Side-chain recognition between a minibinder and a DUF2249 protein

The target was a bacterial DUF2249 domain-containing protein.

Target sequence: MTVRERVIDVSALPPPEPLERALAALPALSRGEYLRMLHWREPFPLYAILPDLGFAYAVRAGRRAPYEILIWRRGDAEAEAAASPRA

Starting minibinder sequence: SLEDAAEEKQLLDDKTQYLLLKERLKAKVEQLKAELAQVKGAGGEGSGPSGRLAARLRQQIIMTKALVRAAKKAIRQQAQAIAEFYRRVA

The two are predicted to dock like this:
């Protein structure tokens, strides 16, 4: 079973570019893929938009950035399991 | 209080991000419409390469308009949250 990760680093981008980059990446997500967004803060505005578009998300304290936001299509069990592995 | 001031700033900053996002998405819709019009002017109907490009542009327009609607909804919800904040601290 292969789960694919796409990574975008928006931590240095000025607003609203982090939101734009994340939203632009969503149409390309395939089944079994999730987006890892690296950011210096929580992108609270994104959380209000994602559910309306049919995406789920999870937030983690990051290893590569203070925050990592994982985003996948709602109902994609393979992507969800990979994005939120039980530790 | 310092906690209230920080919450106020975050609420207002987040609303500003939604407004900026909405305007950029609206501009993207207009850009895509212009591109679609050019493809149609070059005979972009049917199953050929021009027709596939026109279909892709139409799909991108639909998707981007959905993002504009989501941004508008988020702006309204944020305005309500700001109003509730000011009522709480009054």
């Amino acid at each position: 079973m292969t789960v694919r990760e796409r990574v975008i680093d928006v931590s240095a981008l000025p607003p609203p570019e982090p939101l734009e980059r994340a939203l632009a990446a969503l149409p390309a997500l395939s089944r079994g893929e999730y987006l890892r967004m690296l950011h210096w803060r929580e992108p609270f505005p994104l959380y209000a938009i994602l559910p309306d578009l049919g995406f789920a998300y999870a937030v983690r304290a990051g290893r590569r950035a203070p925050y990592e936001i994982l985003i996948w299509r709602r109902g994609d069990a393979e992507a969800e399991a990979a994005a939120s592995p039980r530790a | 209080s310092l906690e209230d001031a920080a919450e106020e700033k975050q609420l207002l900053d987040d609303k500003t991000q939604y407004l900026l996002l909405k305007e950029r998405l609206k501009a993207k819709v207009e850009q895509l419409k212009a591109e679609l019009a050019q493809v149609k002017g070059a005979g972009g109907e049917g199953s050929g390469p021009s027709g596939r490009l026109a279909a892709r542009l139409r799909q991108q327009i639909i998707m981007t308009k959905a993002l504009v609607r989501a941004a508008k909804k988020a702006i309204r919800q944020q305005a309500q949250a700001i109003a509730e904040f000011y009522r709480r601290v009054a």

All structures and outcomes described here were computed from models of the binding interface, and none was measured.

The first step, Gln17Lys in the binder's first helix, greatly reduced predicted binding relative to the starting design, which served as the reference. Gln17 had rested against target Pro15 and Pro45, whereas the lysine variant could not be placed reliably. A positive charge may have been unwelcome so near target Arg41.

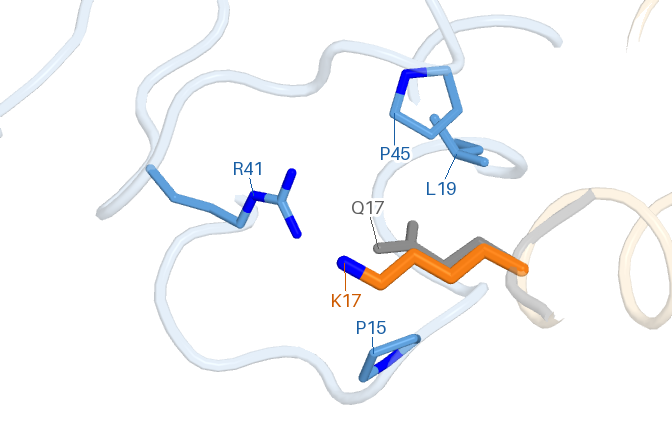
Gln17Lys overlaid on the reference pose, with the old side chain in gray, the new one in orange, and target Pro15, Leu19, Arg41 and Pro45 in blue. The close-ups each come from a single predicted structure, whose polar contacts are dashed; only those that persist from model to model count as bonds in the text.

Ala74Leu, in the second helix, made the modelled interaction much weaker. The alanine had only grazed target Ala48 and Ile49, and with leucine the binding arrangement became uncertain. There was probably too little room for a larger side chain.

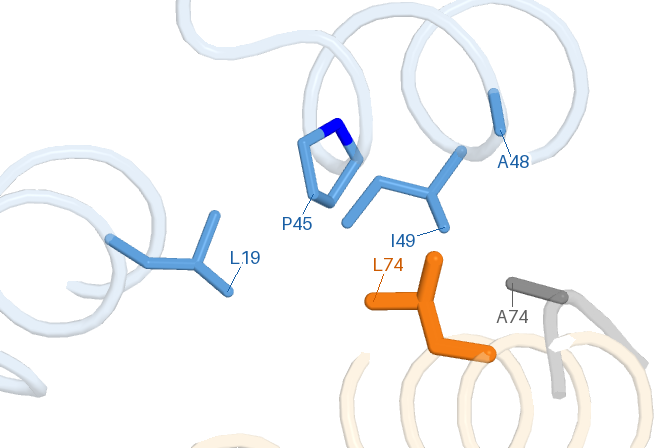
Ala74Leu beside target Leu19, Pro45, Ala48 and Ile49.

With Arg24Glu, in the first helix, predicted binding fell sharply. The arginine had lain against target Pro16 and Glu20 and formed salt bridges with target Glu17 and Glu20. No dependable complex emerged for the variant, plausibly because the mutation set an acid against an already acidic patch.

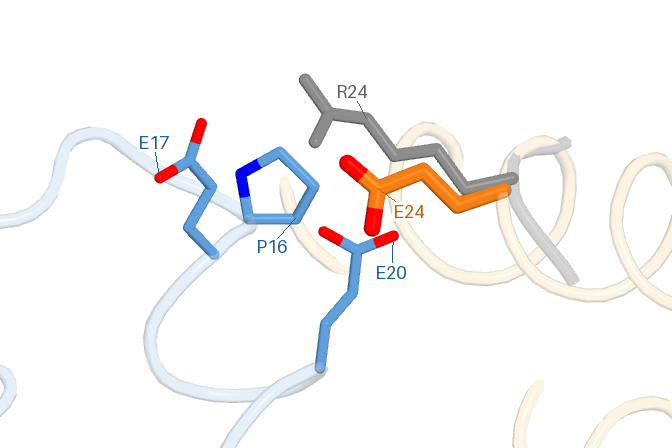
Arg24Glu overlaid on the reference pose, with target Pro16, Glu17 and Glu20.

The next step, Asp14Phe + Gln17Phe, left the modelled interaction far weaker. In the reference, Asp14 formed a salt bridge with target Arg41 and touched Pro45, while Gln17 met target Pro15 and Pro45. The variant's placement was uncertain. Either the missing charge or the bulk of the rings could have been responsible, and the two mutations were not separated.

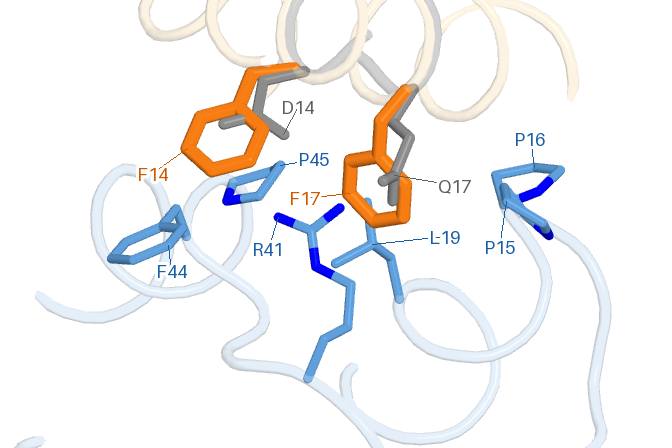
Asp14Phe + Gln17Phe overlaid on the reference pose, with target Pro15, Pro16, Leu19, Arg41, Phe44 and Pro45.

Arg24Val reduced predicted binding. Valine could not reproduce the arginine's salt bridges to target Glu17 and Glu20, and its branching close to the backbone is a poor fit for a helix. Either might have mattered, but the model gave no trustworthy contacts to examine.

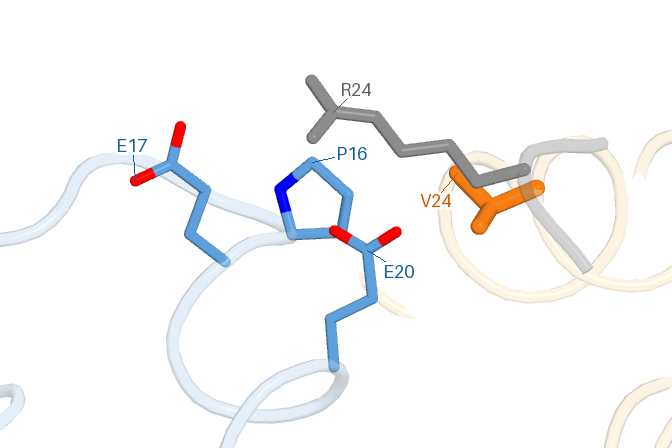
Arg24Val near target Pro16, Glu17 and Glu20.

After Leu20Ala, in the first helix, the modelled interaction was much weaker. Leucine had covered target Pro16, and the shortened variant had no well-defined position on the target. A proline ring offers a nonpolar surface, which a lone methyl group was probably too short to cover.

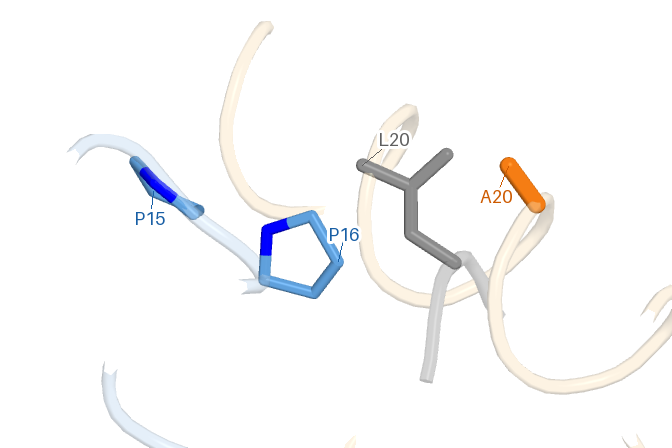
Leu20Ala beside target Pro15 and Pro16.

Arg24His lowered predicted binding. Histidine still touched target Pro16 and Glu20 but formed no salt bridges. Elsewhere, binder Lys28 paired with target Glu20 and binder Lys73 settled against target Asp52, while binder Gln17 lost contact with target Pro15. The new contacts apparently did not make up for those lost, and the starting design remained the reference.

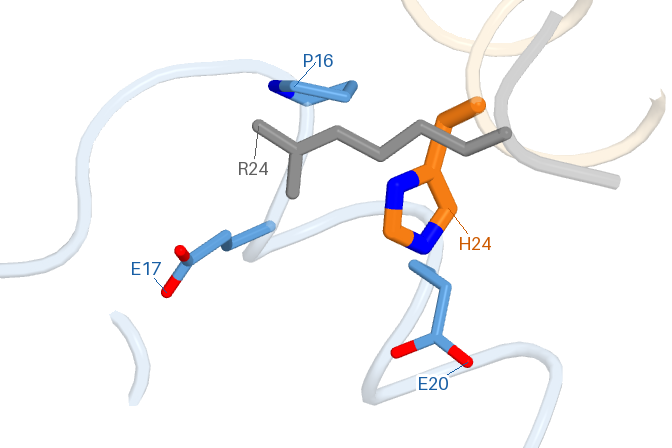
Arg24His with target Pro16, Glu17 and Glu20.

Gln17Glu + Leu67Gln, one mutation in each helix, made the modelled interaction much stronger. At binder position 17, glutamate kept the contact with target Pro15 and exchanged Pro45 for Pro16 and Leu19. Gln67 lay against target Leu23 and Leu53, as the leucine had, and added a hydrogen bond to the backbone of Leu23. Binder Lys73 also came to rest against target Asp52.

An acid near target Arg41 may have been favorable, which would fit the earlier result with lysine. Glutamine, for its part, can offer methylene groups to nonpolar neighbors while its amide engages the backbone. Neither mutation was tested alone, so the gain belonged to the pair, and both were carried into the new reference.

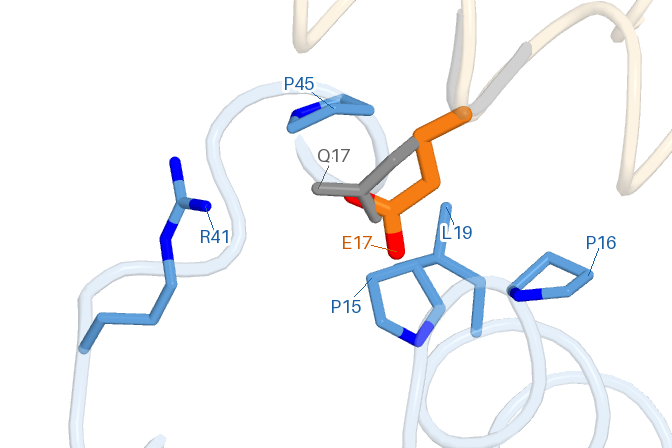
Gln17Glu among target Pro15, Pro16, Leu19, Arg41 and Pro45.

Against this reference, Leu20Gln + Arg24His reduced predicted binding. Gln20 preserved the contact with target Pro16. His24 touched only target Glu20, giving up Pro16 and the arginine's salt bridges, and binder Lys28 again paired with Glu20. Histidine had already been unfavorable alone, so the result said little about glutamine at position 20.

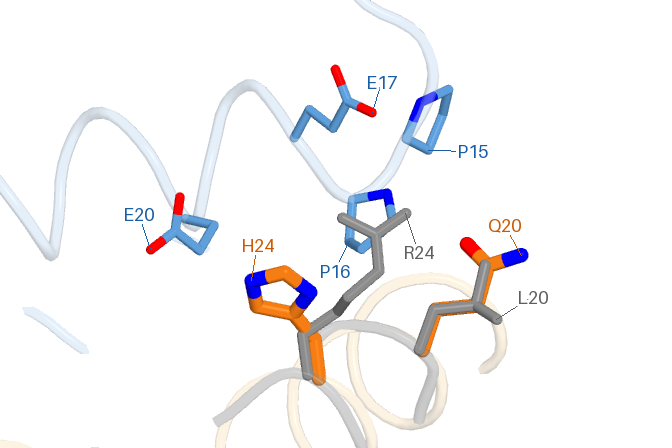
Leu20Gln + Arg24His beside target Pro15, Pro16, Glu17 and Glu20.

Arg24Pro weakened the modelled interaction severely. Of the arginine's contacts, only the packing against target Glu20 survived, and binder Glu17 also lost touch with target Pro16. Proline lacks the amide hydrogen that a helix needs, so it probably distorted a stretch carrying several interface residues.

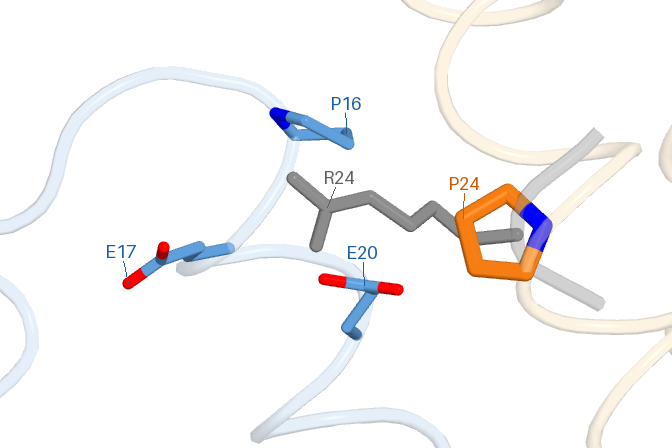
Arg24Pro near target Pro16, Glu17 and Glu20.

With Asp14Met + Tyr18Trp, both in the first helix, predicted binding declined. Methionine stayed against target Pro45 but could not keep the aspartate's salt bridge to Arg41. Tryptophan retained the tyrosine's contacts with target Pro45 and Ile49 and reached Ala48, while losing a hydrogen bond to the backbone of Pro45. The cost may have come from the broken charge pair, the larger ring, or both.

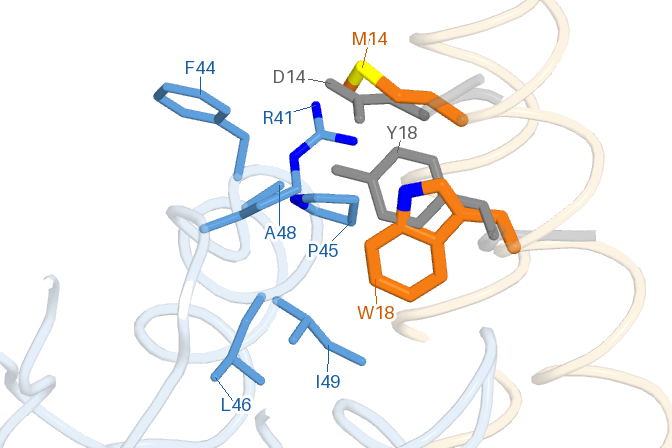
Asp14Met + Tyr18Trp with target Arg41, Phe44, Pro45, Leu46, Ala48 and Ile49.

Ala70Met, in the second helix, caused a large drop in predicted binding. Alanine had sat against target Leu53. Methionine touched Asp52 as well, but binder Lys73 no longer packed against that aspartate. The longer side chain seemed to crowd a closely fitting site, gaining a contact at its neighbor's expense.

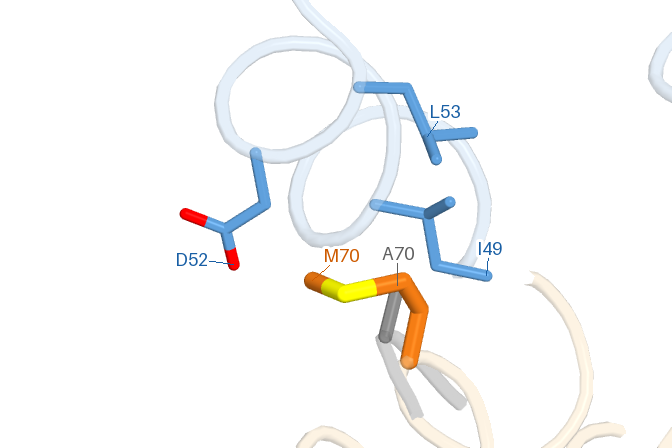
Ala70Met beside target Ile49, Asp52 and Leu53.

Tyr18Leu strengthened the modelled interaction and was kept in the new reference. Leucine held the contacts with target Pro45 and Ile49 without the tyrosine's hydrogen bond to the Pro45 backbone, so that bond was dispensable in the model. This nonpolar patch appeared to suit a compact aliphatic group better than an aromatic ring, a reading also compatible with the tryptophan variant.

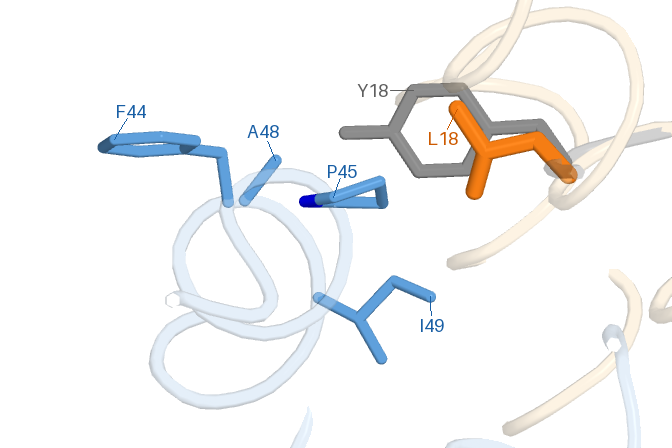
Tyr18Leu against target Phe44, Pro45, Ala48 and Ile49.

Lys28Gly + Met63Arg left predicted binding essentially unchanged, and the reference was retained. Position 28, in the first helix, had no persistent contact with the target before or after. In the second helix, arginine lay on target Pro27 as methionine had, presumably using the hydrocarbon part of its side chain.

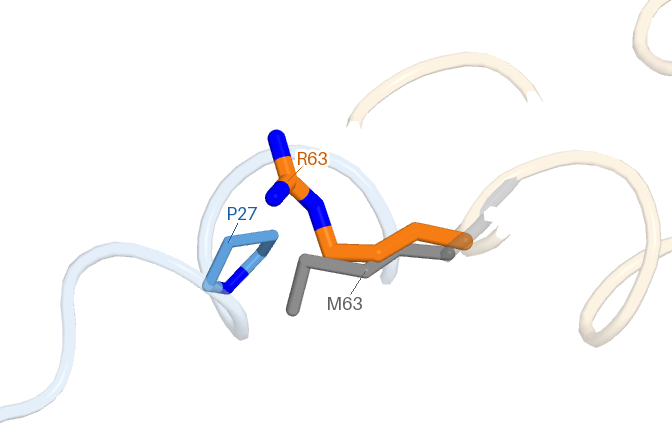
Met63Arg beside target Pro27.

After Leu20Lys + Arg52Ser, the modelled interaction was about as strong as before, and neither mutation was kept. Lysine took over the leucine's contact with target Pro16. Binder position 52, in the second helix, made no lasting contact as either arginine or serine.

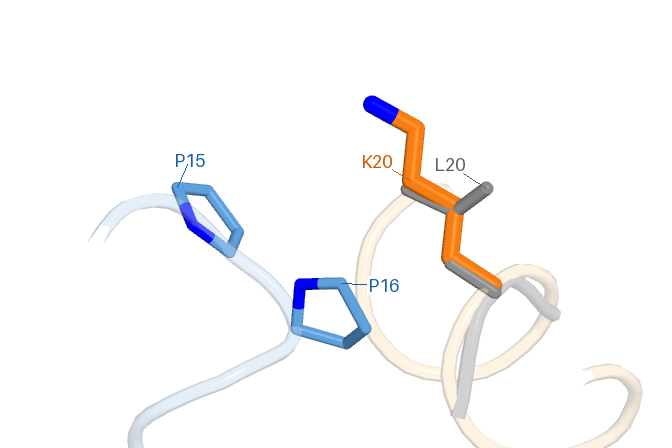
Leu20Lys, from the paired mutation, with target Pro15 and Pro16.

Ala66Gly made no appreciable difference to predicted binding and was not carried forward. Both residues merely brushed target Leu53 from the second helix, suggesting that the methyl group contributed little to the interface.

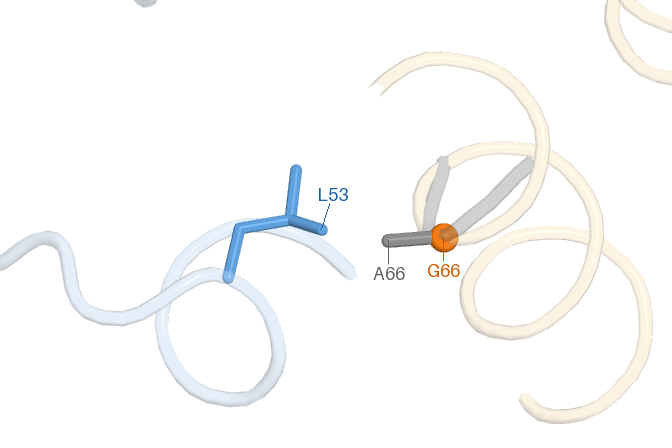
Ala66Gly near target Leu53.

Leu20Lys on its own left the modelled interaction at about the level of the reference, which stayed in place. Lysine again met target Pro16. Given the earlier loss with alanine, this position seemed to need enough hydrocarbon to reach the proline, with a charged tip tolerated. A salt bridge between binder Glu17 and target Arg41, by then present in the reference, disappeared without evident cost.

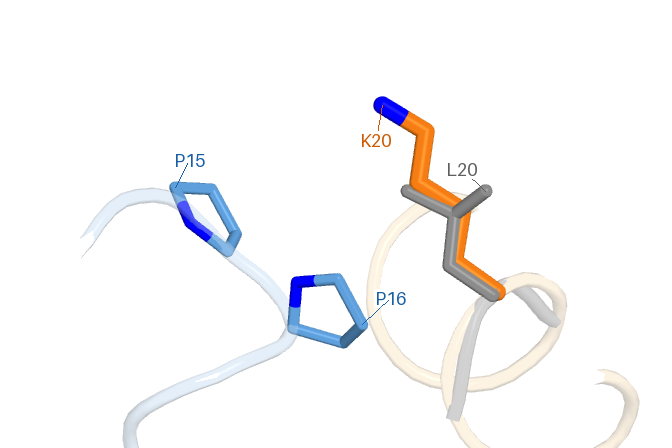
Leu20Lys beside target Pro15 and Pro16.

With Arg24Ala, predicted binding was roughly unchanged, and the arginine was retained. Alanine touched target Glu20 but lost the salt bridge to it and the contact with Pro16. The contacts did not explain why this was tolerated when valine and histidine had not been. Those mutations were made in earlier references, where Arg24 also paired with target Glu17, so the arginine may have mattered more there. Alanine's strong preference for helices may also have helped.

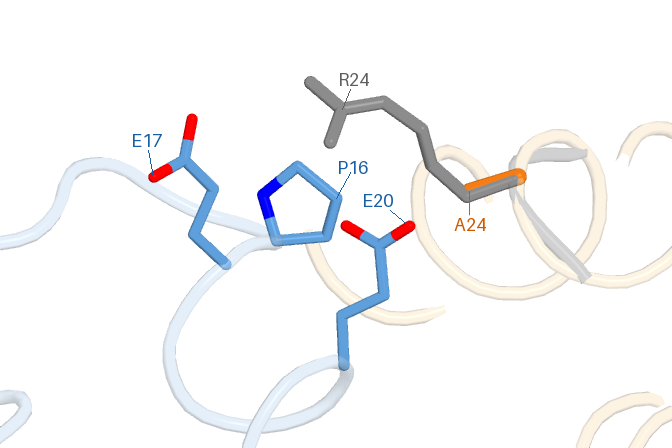
Arg24Ala with target Pro16, Glu17 and Glu20.

The best design of the series carried Gln17Glu + Tyr18Leu + Leu67Gln. Its predicted binding was greatly improved over the start, and its interface was modelled with confidence.

Final minibinder sequence: SLEDAAEEKQLLDDKTELLLLKERLKAKVEQLKAELAQVKGAGGEGSGPSGRLAARLRQQIIMTKAQVRAAKKAIRQQAQAIAEFYRRVA

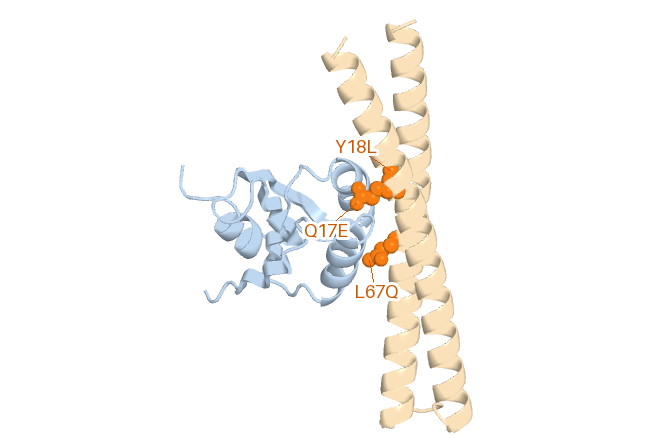
The whole final complex, with the target in pale blue, the binder in pale orange, and the side chains changed by Gln17Glu + Tyr18Leu + Leu67Gln as orange spheres.

Overall, the predictions favored a binder that covered the target's prolines and aliphatic residues with moderately sized side chains and met nearby charges with opposite ones. On the first helix, this meant leucine at position 18 against target Pro45 and Ile49, and leucine or lysine at position 20 against target Pro16. Acids at positions 14 and 17 paired with target Arg41, although neither was shown to be essential alone. Binder Gln10 on target Phe44, and binder Leu21 on target Leu19, Glu20 and Leu23, completed this face but were never varied. Position 24 was served by arginine facing target Glu20, with alanine about as good in the final design.

On the second helix, the predictions favored glutamine at position 67, introduced together with binder Glu17 and hydrogen-bonded to the backbone of target Leu23. They also favored small residues at positions 70 and 74, on either side of the unvaried Lys73 and its salt bridge to target Asp52. Binder positions 63 and 66 tolerated the replacements tried. The models disfavored added bulk at 70 or 74, lysine at 17, alanine at 20, and the pairs Asp14Phe + Gln17Phe and Asp14Met + Tyr18Trp. At position 24 they disfavored valine and histidine, and above all glutamate and proline.